Engineer: The target is a Sua5/YciO/YrdC/YwlC family protein from Gammaproteobacteria: MATIHIHPDNPQARLIKQAVETVKTGGILAYSTDSGYALGCGLGNKSGAERIRRLRQLNKAHPFTLLCRDLSEIAVYARIANPVFRFLKAHTPGPYTFILSATRAVPRQLQHPKRKTIGIRVPDHRVIQAILEQLQEPLMNVTLIFPGEQWAPSEISEREDELAAQVDLIVDSGVCGVEPTTVIDLVDGEPTILREGKGDISEI

The starting design is a 73-residue minibinder: MTEAERELRDKLITLLFTYIQFGAPAGDPRGLESVRKRAAKFYRRYGYEENARAVEKYTVEELIELYERLEAQ

Predicted starting complex, target first:
């Protein structure tokens, strides 16, 4: 396990490459987003997903989300009608999780076995955006919450010892908020707010 | 079950499933209000006015129970 420090506003390309290489070799990242620290691994990485579930003590039903670099990547993994497209364009990037109908491109482990839905984010954070841009695939993603706690840490440096045996790379980008994303169900084509979080809902 | 009843059931199950997974644990009153209104809108679309009025007042626990009843069918 290693820790790298990436400036949240000016990420160095060499450090971004190191994070991407960790993902491509099947490693687990801890990283900041626009709504809190998270854990992630490469799409289709079944063993990485199992390690994350054990770390978080998640049951099998707890859904991962996809972090996508942009709206065009969402369109590969989710079904988007025109009104939904306009809604997504107006709210990405940002601290939102959108619930959409999955396409066949989504690995089965990311979908509920009966309800072919998926949660997707396009994060507004320069570091994770740089990682996603170089990776050219989504990350499988969950919020970093230690077992028995309610909130993600605001400073990952204070939790490095607890993560050391369990993740392959910590991307420390400094202090991160703890407010969760706003969750919006778009499966029916009209937005339904499931959870108000950091994402503004004043125009929904 | 008629086609219309099946369609209503599927819409409610889909909505309630995503709420239970992503919204209910937070206990957020805005999410609860939004889901109540959407569920009521589904009921009214199919002519179930009494169910619509009832679901607008459901607690989180009552929404979970509704989901479980619908899944058992």
């Amino acid at each position: 396990m290693a820790t790298i420090h990436i400036h949240p506003d000016n990420p160095q390309a060499r450090l971004i490459k190191q994070a991407v290489e960790t993902v491509k070799t099947g490693g687990i990242l801890a990283y900041s987003t626009d709504s809190g620290y998270a854990l992630g691994c490469g799409l289709g990485n079944k063993s990485g997903a199992e390690r994350i579930r054990r770390l978080r003590q998640l049951n099998k039903a707890h859904p991962f989300t996809l972090l996508c670099r942009d709206l065009s990547e969402i369109a590969v993994y989710a079904r988007i009608a025109n009104p939904v497209f306009r809604f997504l364009k107006a709210h990405t990037p940002g601290p939102y999780t959108f619930i959409l109908s999955a396409t066949r491109a989504v690995p089965r482990q990311l979908q509920h076995p009966k309800r072919k839905t998926i949660g997707i984010r396009v994060p507004d954070h320069r570091v994770i955006q740089a990682i996603l841009e170089q990776l050219q695939e989504p990350l499988m993603n969950v919020t970093l919450i230690f077992p028995g706690e309610q909130w993600a840490p605001s400073e990952i440096s204070e939790r490095e010892d607890e993560l050391a045996a369990q993740v392959d790379l910590i991307v420390d980008s400094g202090v991160c908020g703890v407010e969760p994303t706003t969750v919006i169900d778009l499966v029916d084509g009209e937005p339904t707010i499931l959870r108000e979080g950091k994402g503004d809902i004043s125009e929904i | 079950m008629t086609e219309a009843e099946r369609e209503l059931r599927d819409k409610l199950i889909t909505l309630l499933f995503t709420y239970i997974q992503f919204g209910a644990p937070a206990g957020d009153p805005r999410g609860l209000e939004s889901v109540r209104k959407r569920a009521a809108k589904f009921y009214r679309r199919y002519g179930y006015e009494e169910n619509a009025r009832a679901v607008e007042k459901y607690t989180v626990e009552e929404l979970i129970e509704l989901y479980e009843r619908l899944e058992a069918q």

How does it sit?

Analyst: Its first helix lies across target Pro63, Ile99, Val183 and Leu194, reaching the loop that carries His112 and Arg115. Its second helix follows the target strand containing Thr192 and Ile193, near acidic Asp188 and Glu190. All structures and outcomes here are computed predictions about the interface, not measurements.

Engineer: The first round pairs Y19W with R38K. Binder Tyr19 rests on target Leu194, while binder Arg38 salt-bridges Glu190 and hydrogen-bonds to Thr192 and the Pro191 backbone. Do these replacements strengthen the hold?

Analyst: No, predicted binding gets weaker, so the starting design remains the parent sequence. Lys38 pairs with target Asp188 and Glu190, but Trp19 only grazes Leu194. Binder Lys11 and Thr18 also lose their bonds to target Asp188 and Asp185, which may contribute.

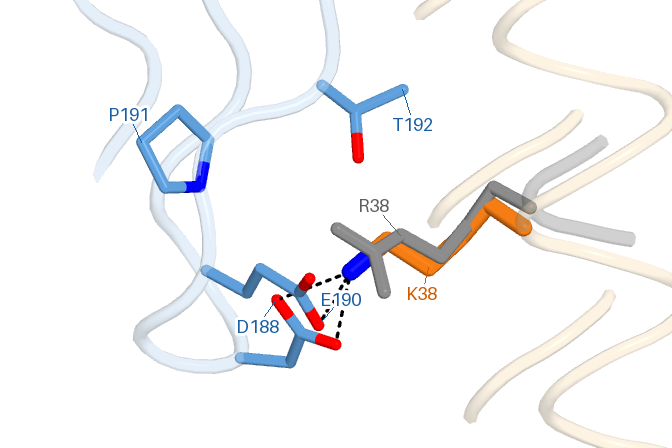
R38K beside target Asp188, Glu190, Pro191 and Thr192, with the old side chain gray, the new one orange and target residues blue. Here and below, any dashes link polar atoms that lie close in one sampled model; the discussion ignores those that don't recur across predictions.

Engineer: Binder Ile13 touches target Arg115, and binder Ala26 touches Arg195. Is binding worse or better with I13Q and A26S?

Analyst: Better, by prediction, and both enter the parent sequence. Gln13 and Ser26 keep the same partners. Polar side chains may suit those charged neighbors, but the contacts show no clear cause.

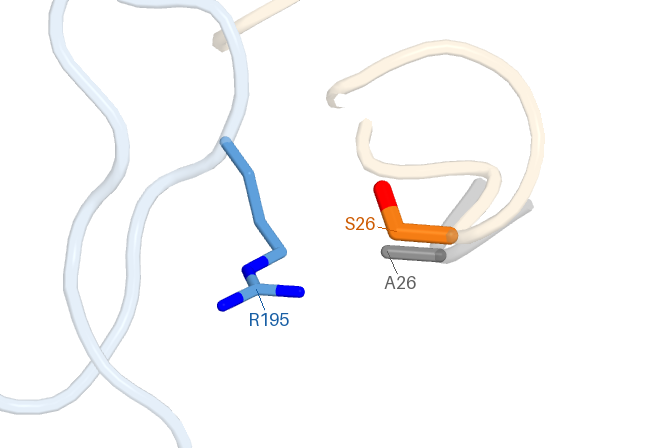
A26S beside target Arg195.

Engineer: Binder Glu71, in the fourth helix, salt-bridges target Lys114 and Arg115. If the binder carried E71Y, would binding get stronger?

Analyst: No, it is expected to weaken, so Glu71 stays. Tyr71 leans on target Lys114, and binder Gln13 gains a hydrogen bond to Arg115, but these probably cannot repay the lost charge pairing.

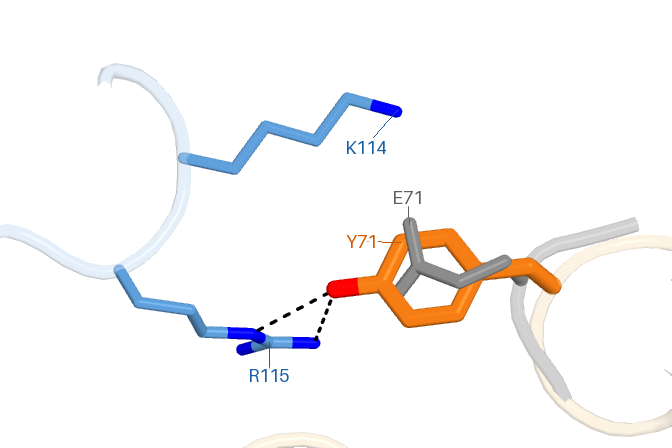
E71Y with target Lys114 and Arg115.

Engineer: Binder Phe17 lies against target His112 and Arg115. Asp28, in a binder loop, touches target Arg195 and hydrogen-bonds to the Glu196 backbone. What do F17L and D28S do to the strength of the complex?

Analyst: They strengthen it in the model, and both carry forward. Leu17 keeps the same partners, and binder Gln13 gains a hydrogen bond to target Arg115. Ser28 retains the backbone bond without putting a negative charge beside Glu196. That relief is a plausible reason, though neither replacement is isolated.

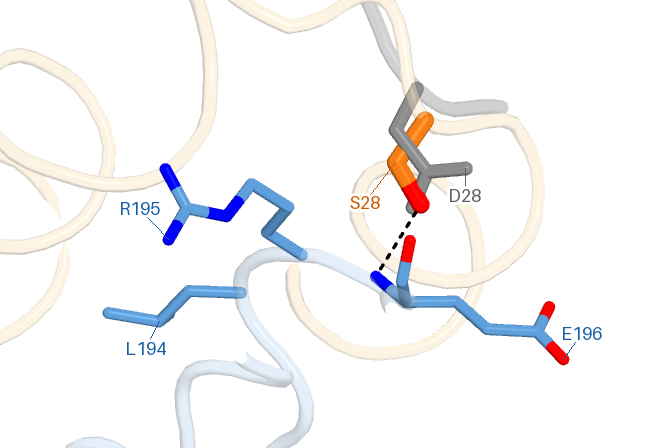
D28S near target Leu194, Arg195 and Glu196.

Engineer: Binder Gln13 has that bond to Arg115, and binder Thr14 skims target Arg115, Thr117 and Val187. Do Q13E and T14W raise, lower or preserve binding?

Analyst: They lower predicted binding sharply, and neither is kept. Trp14 presses on those target residues, while Glu13 switches to Lys114. Binder Asp10 and Leu17 lose contact with target Arg115, and binder Leu15 with Thr192, suggesting that the bulky ring may disturb its neighbors.

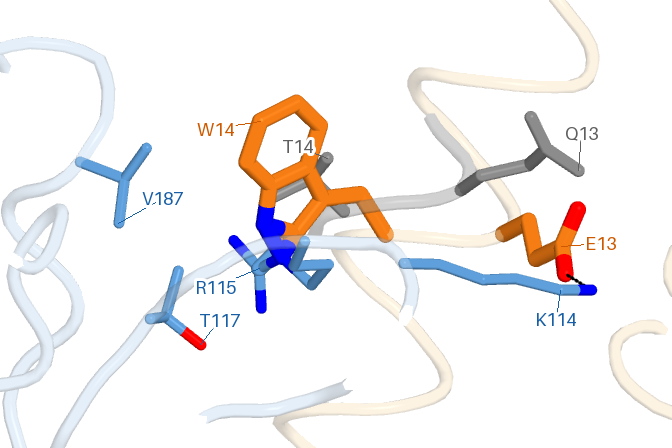
T14W and Q13E among target Lys114, Arg115, Thr117 and Val187.

Engineer: Binder Ser34, in the second helix, sits against target Ile193 and hydrogen-bonds to its backbone. Does S34W strengthen the hold?

Analyst: No, computed binding gets much weaker, so Ser34 stays. The variant cannot be placed reliably, leaving its contacts unknown. Tryptophan probably cannot fit where a small hydroxyl reaches the strand.

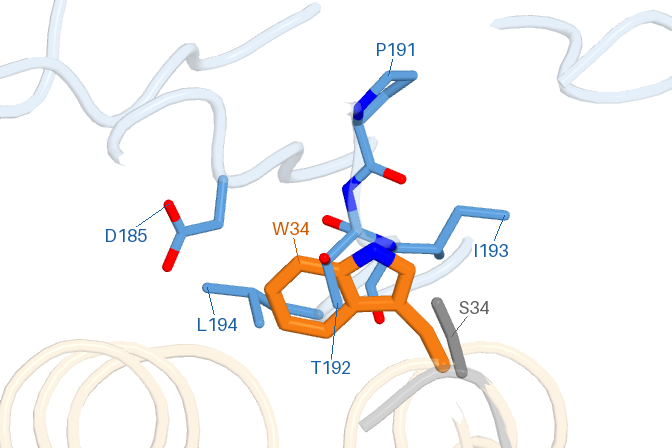
S34W laid onto the parent sequence's pose, near target Asp185, Thr192, Ile193 and Leu194.

Engineer: Binder Tyr19 meets target Leu194, and binder Arg30 lies on Ile193 and Ile201. Is binding worse or better with Y19W and R30M?

Analyst: Worse, as modelled, and both are dropped. Trp19 still meets Leu194, and Met30 touches target Glu196 and Ile201. Both rounds containing Y19W fare worse, which casts suspicion on the larger ring without isolating it.

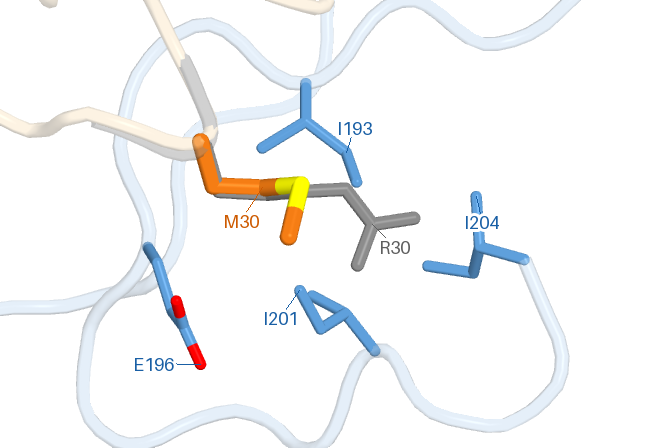
R30M with target Ile193, Glu196, Ile201 and Ile204.

Engineer: Binder Gln13 hydrogen-bonds to target Arg115, and binder Ser26 touches Arg195. With Q13W and S26D, would binding get stronger?

Analyst: No, it is predicted to weaken greatly, and the parent sequence stands. Trp13 spreads over target His112, Lys114 and Arg115, and Asp26 salt-bridges Arg195. However, the glutamine's hydrogen bond disappears and binder Thr18 leaves target Ile99, so the added contacts may come at the expense of fit.

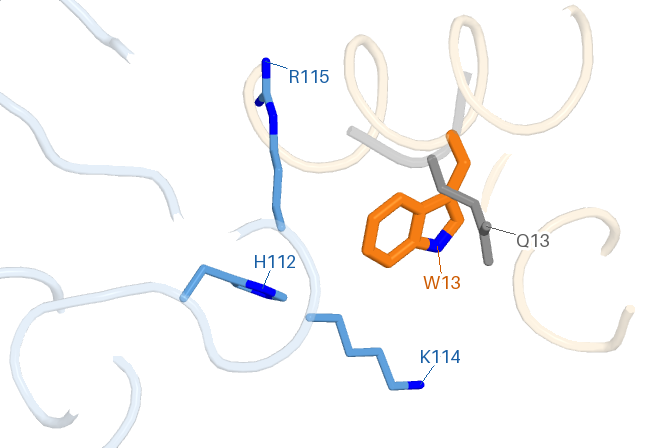
Q13W beside target His112, Lys114 and Arg115.

Engineer: Binder Arg38 reaches from the second helix to target Glu190, Pro191 and Thr192. Does R38T raise, lower or preserve binding?

Analyst: It raises predicted binding and joins the parent sequence. Thr38 gives up the salt bridge and backbone bond, yet still touches and hydrogen-bonds to Thr192. Binder Gln21 also settles against target Pro63. A short side chain may let the helices seat better, with less flexibility to lose on binding.

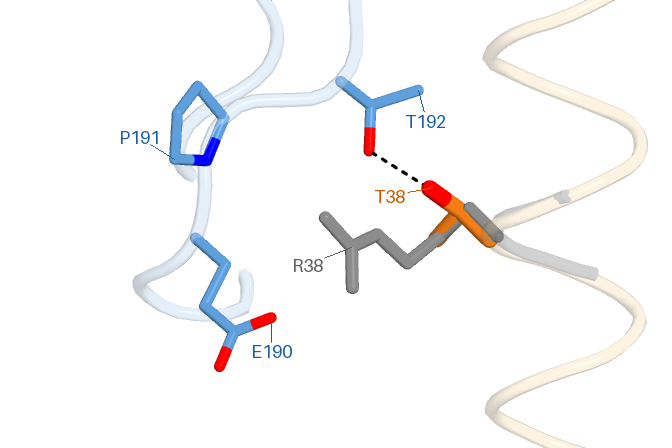
R38T with target Glu190, Pro191 and Thr192.

Engineer: Binder Arg30 now rests on target Glu196 and Ile201, and binder Arg45 salt-bridges Asp188. What do R30P and R45E do to the complex?

Analyst: They weaken it in the prediction, so both arginines stay. Pro30 keeps the same partners, but Glu45 finds no lasting contact, and binder Asp10 loses its bridge to target Arg115. Reversing a charge near Asp188 is a likely cost, and proline may also strain the helix.

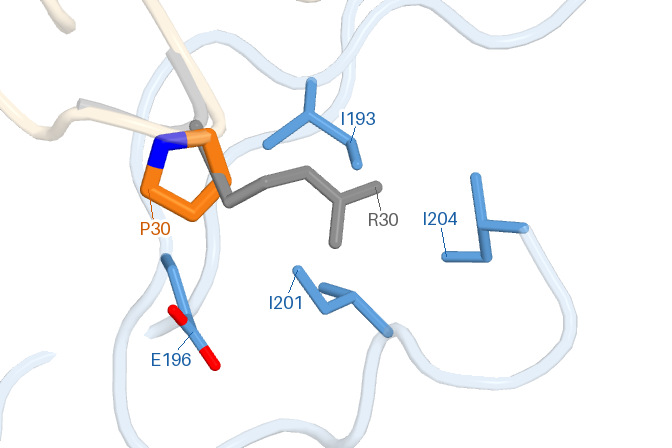
R30P near target Ile193, Glu196, Ile201 and Ile204.

Engineer: Binder Phe22 nestles among target Pro63, Ile99 and Val183, with binder Arg30 on Glu196 and Ile201. Do F22I and R30K strengthen the hold?

Analyst: No, modelled binding gets weaker, and neither carries forward. Ile22 touches target Val183 and Arg195 but misses Pro63 and Ile99, while Lys30 keeps only Ile201. Binder Thr18 loses its bond to target Asp185. Isoleucine seems too short to cover the ring's hydrophobic patch, though this round cannot separate the replacements.

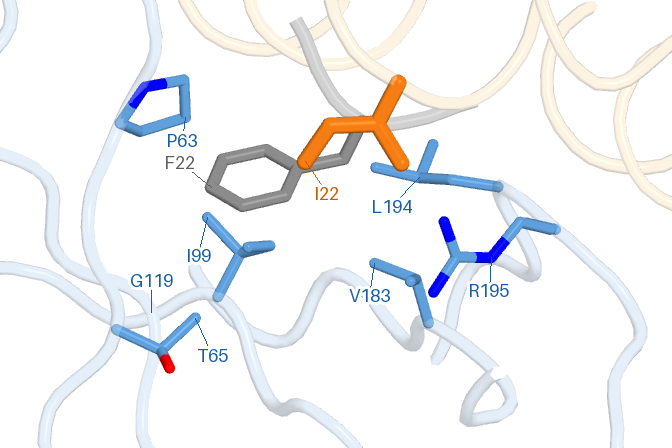
F22I among target residues including Pro63, Ile99, Val183 and Arg195.

Engineer: Binder Val35 brushes target Thr192, Ile193 and Leu194, and binder Phe42 lies against Asp188. Is binding worse or better with V35T and F42D?

Analyst: Far worse, by prediction, so the parent sequence is unchanged. Thr35 makes similarly faint contact, while Asp42 puts a negative charge beside target Asp188, and binder Asp10 loses its bridge to Arg115. Repulsion is a likely cause, although losing valine's hydrophobic character could matter too.

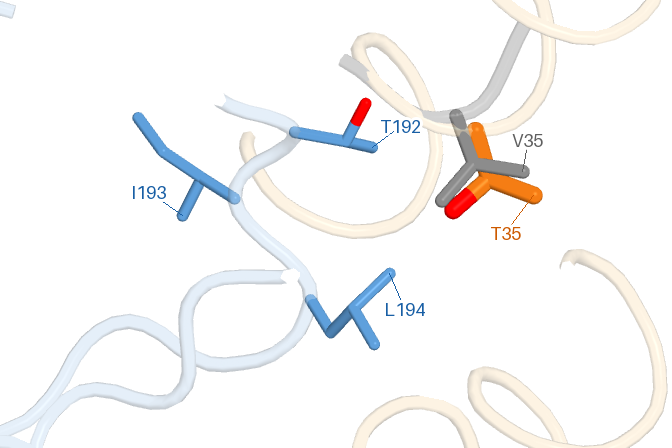
V35T beside target Thr192, Ile193 and Leu194.

Engineer: Binder Lys11, in the first helix, salt-bridges target Asp188. If the binder carried K11E, would binding get stronger?

Analyst: No, it is expected to weaken instead, so Lys11 stays. Glu11 has no stable partner. Binder Lys41 picks up a bridge to Asp188, apparently too little to offset the charge reversal near this acidic loop.

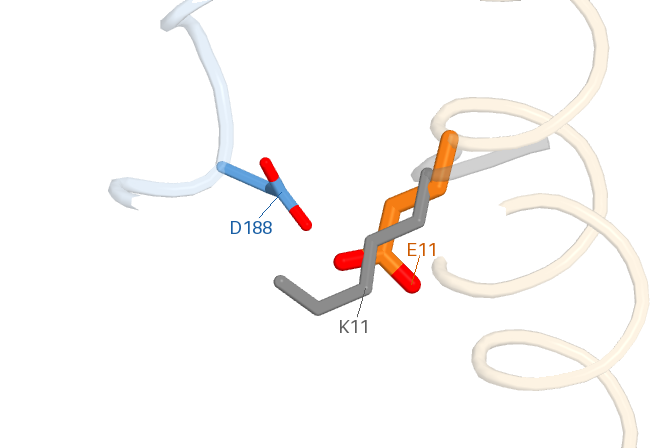
K11E with target Asp188.

Engineer: What does R30K alone do to the complex, given binder Arg30's contact with target Glu196 and Ile201?

Analyst: Nothing notable in the model, and Arg30 is retained. Lys30 touches the same residues, so either long, positive side chain seems to serve. That points to F22I as the likelier cost in the earlier pair.

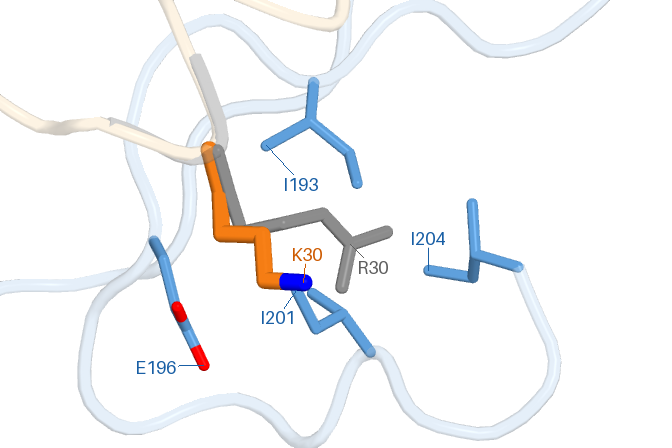
R30K near target Ile193, Glu196, Ile201 and Ile204.

Engineer: Binder Arg30 has those same partners, and binder Tyr67, in the fourth helix, just reaches target His112. Do R30E and Y67E raise, lower or preserve binding?

Analyst: They lower computed binding greatly and are discarded. Neither glutamate holds a steady contact, the binder shifts, and its Leu17 leaves target Arg115. Repulsion from target Glu196 could contribute, as could removing the tyrosine ring.

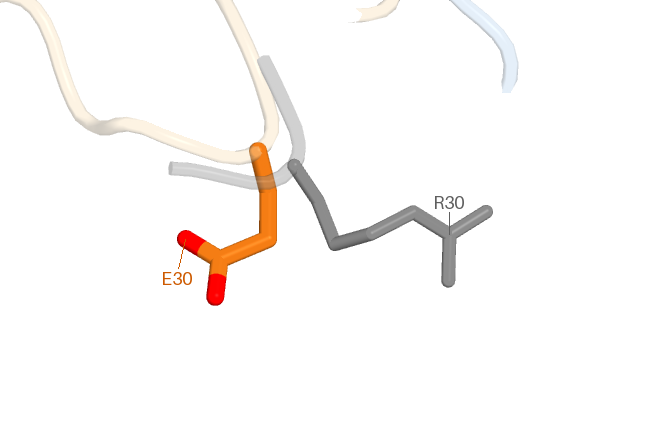
R30E, with the old binder laid onto the new pose.

Engineer: Binder Val35 only skims target Thr192, Ile193 and Leu194. Does V35W strengthen the hold?

Analyst: No, predicted binding gets much weaker, and Val35 stays. Trp35 merely grazes Thr192 and Leu194, while binder Thr14 and Thr18 gain contact with target Arg115 and Leu194. These contacts don't explain the drop, though the ring might disrupt the binder's own packing.

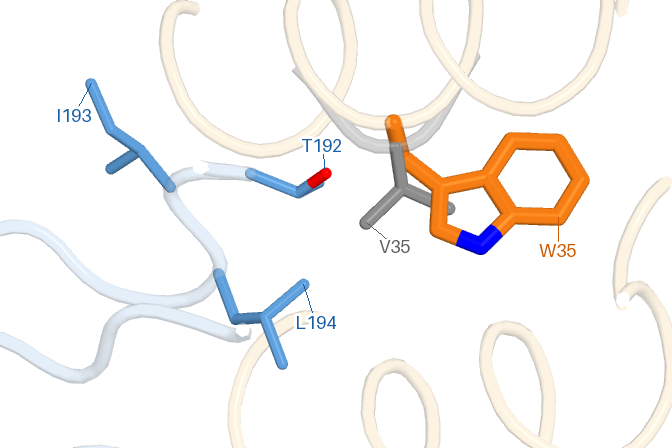
V35W beside target Thr192, Ile193 and Leu194.

Engineer: Binder Thr18 touches target Ile99 and Thr117 and hydrogen-bonds to Asp185. Binder Gly31 lightly meets the strand from Ile193 to Arg195. Is binding worse or better with T18I and G31S?

Analyst: Much worse in the prediction, so neither is kept. Ile18 trades its partners for target Leu194, and Ser31 bonds to the Ile193 and Leu194 backbone. Binder Phe22 gains contacts, but binder Asp10, Gln13 and Leu15 lose some. Removing threonine's hydroxyl or crowding the space at glycine may unsettle the helices.

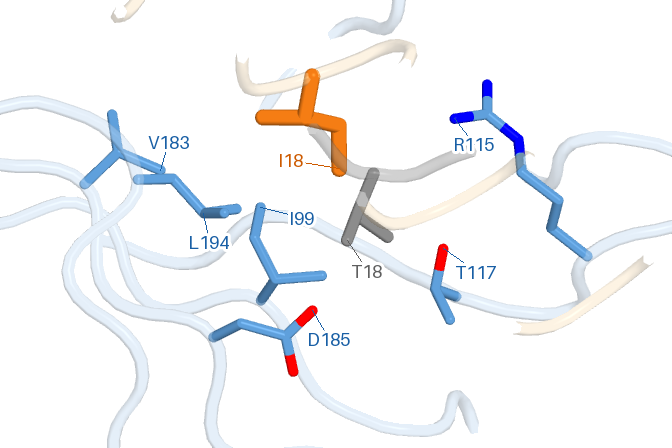
T18I among target residues including Ile99, Thr117, Asp185 and Leu194.

Engineer: Binder Lys11 pairs with target Asp188, and binder Leu17 rests on His112 and Arg115. With K11L and L17N, would binding get stronger?

Analyst: No, it is predicted to weaken sharply, and both are dropped. Leu11 has no lasting partner, and Asn17 hydrogen-bonds to His112 but loses leucine's packing. Binder Thr18's bond to target Asp185 also goes. The new bond probably cannot replace the lost charge pairing and nonpolar contact.

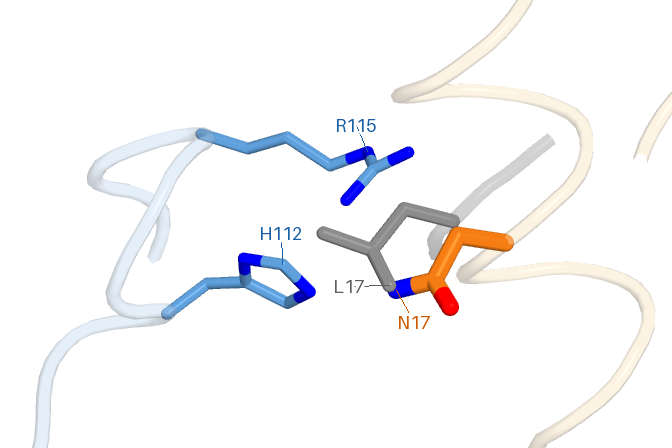
L17N with target His112 and Arg115.

Engineer: Which design comes out best overall?

Analyst: The one carrying I13Q, F17L, A26S, D28S and R38T. Its predicted binding is far better than the starting design's, and its interface is modelled with confidence: MTEAERELRDKLQTLLLTYIQFGAPSGSPRGLESVRKTAAKFYRRYGYEENARAVEKYTVEELIELYERLEAQ

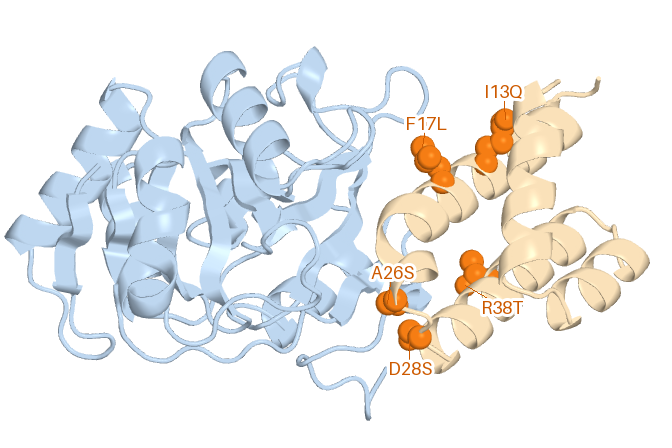
The whole final complex, with the target pale blue, the binder pale orange and side chains that differ from the start as orange spheres.

Engineer: What does this target want from a binder?

Analyst: On the binder's first helix, the predictions favor aromatic Phe22 against target Pro63, Ile99 and Val183, Thr18's hydroxyl at Asp185, Tyr19 on Leu194, and nonpolar Leu17 against His112 and Arg115. Modest polar side chains at binder positions 13, 26 and 28 suit target Arg115, Arg195 and Glu196. These preferences rest on paired replacements, so each is tentative.

Single replacements give firmer support to small hydroxyl side chains at binder positions 34 and 38, bonding to target Ile193 and Thr192, and to compact Val35. They also favor matched charges, with binder Lys11 facing target Asp188 and binder Glu71 facing Lys114. Binder position 30 accepts arginine or lysine.

The predictions disfavor acidic residues near target Asp188 or Glu196, and tryptophan at binder positions 34 and 35, and possibly 13, 14 and 19, even where it adds contact.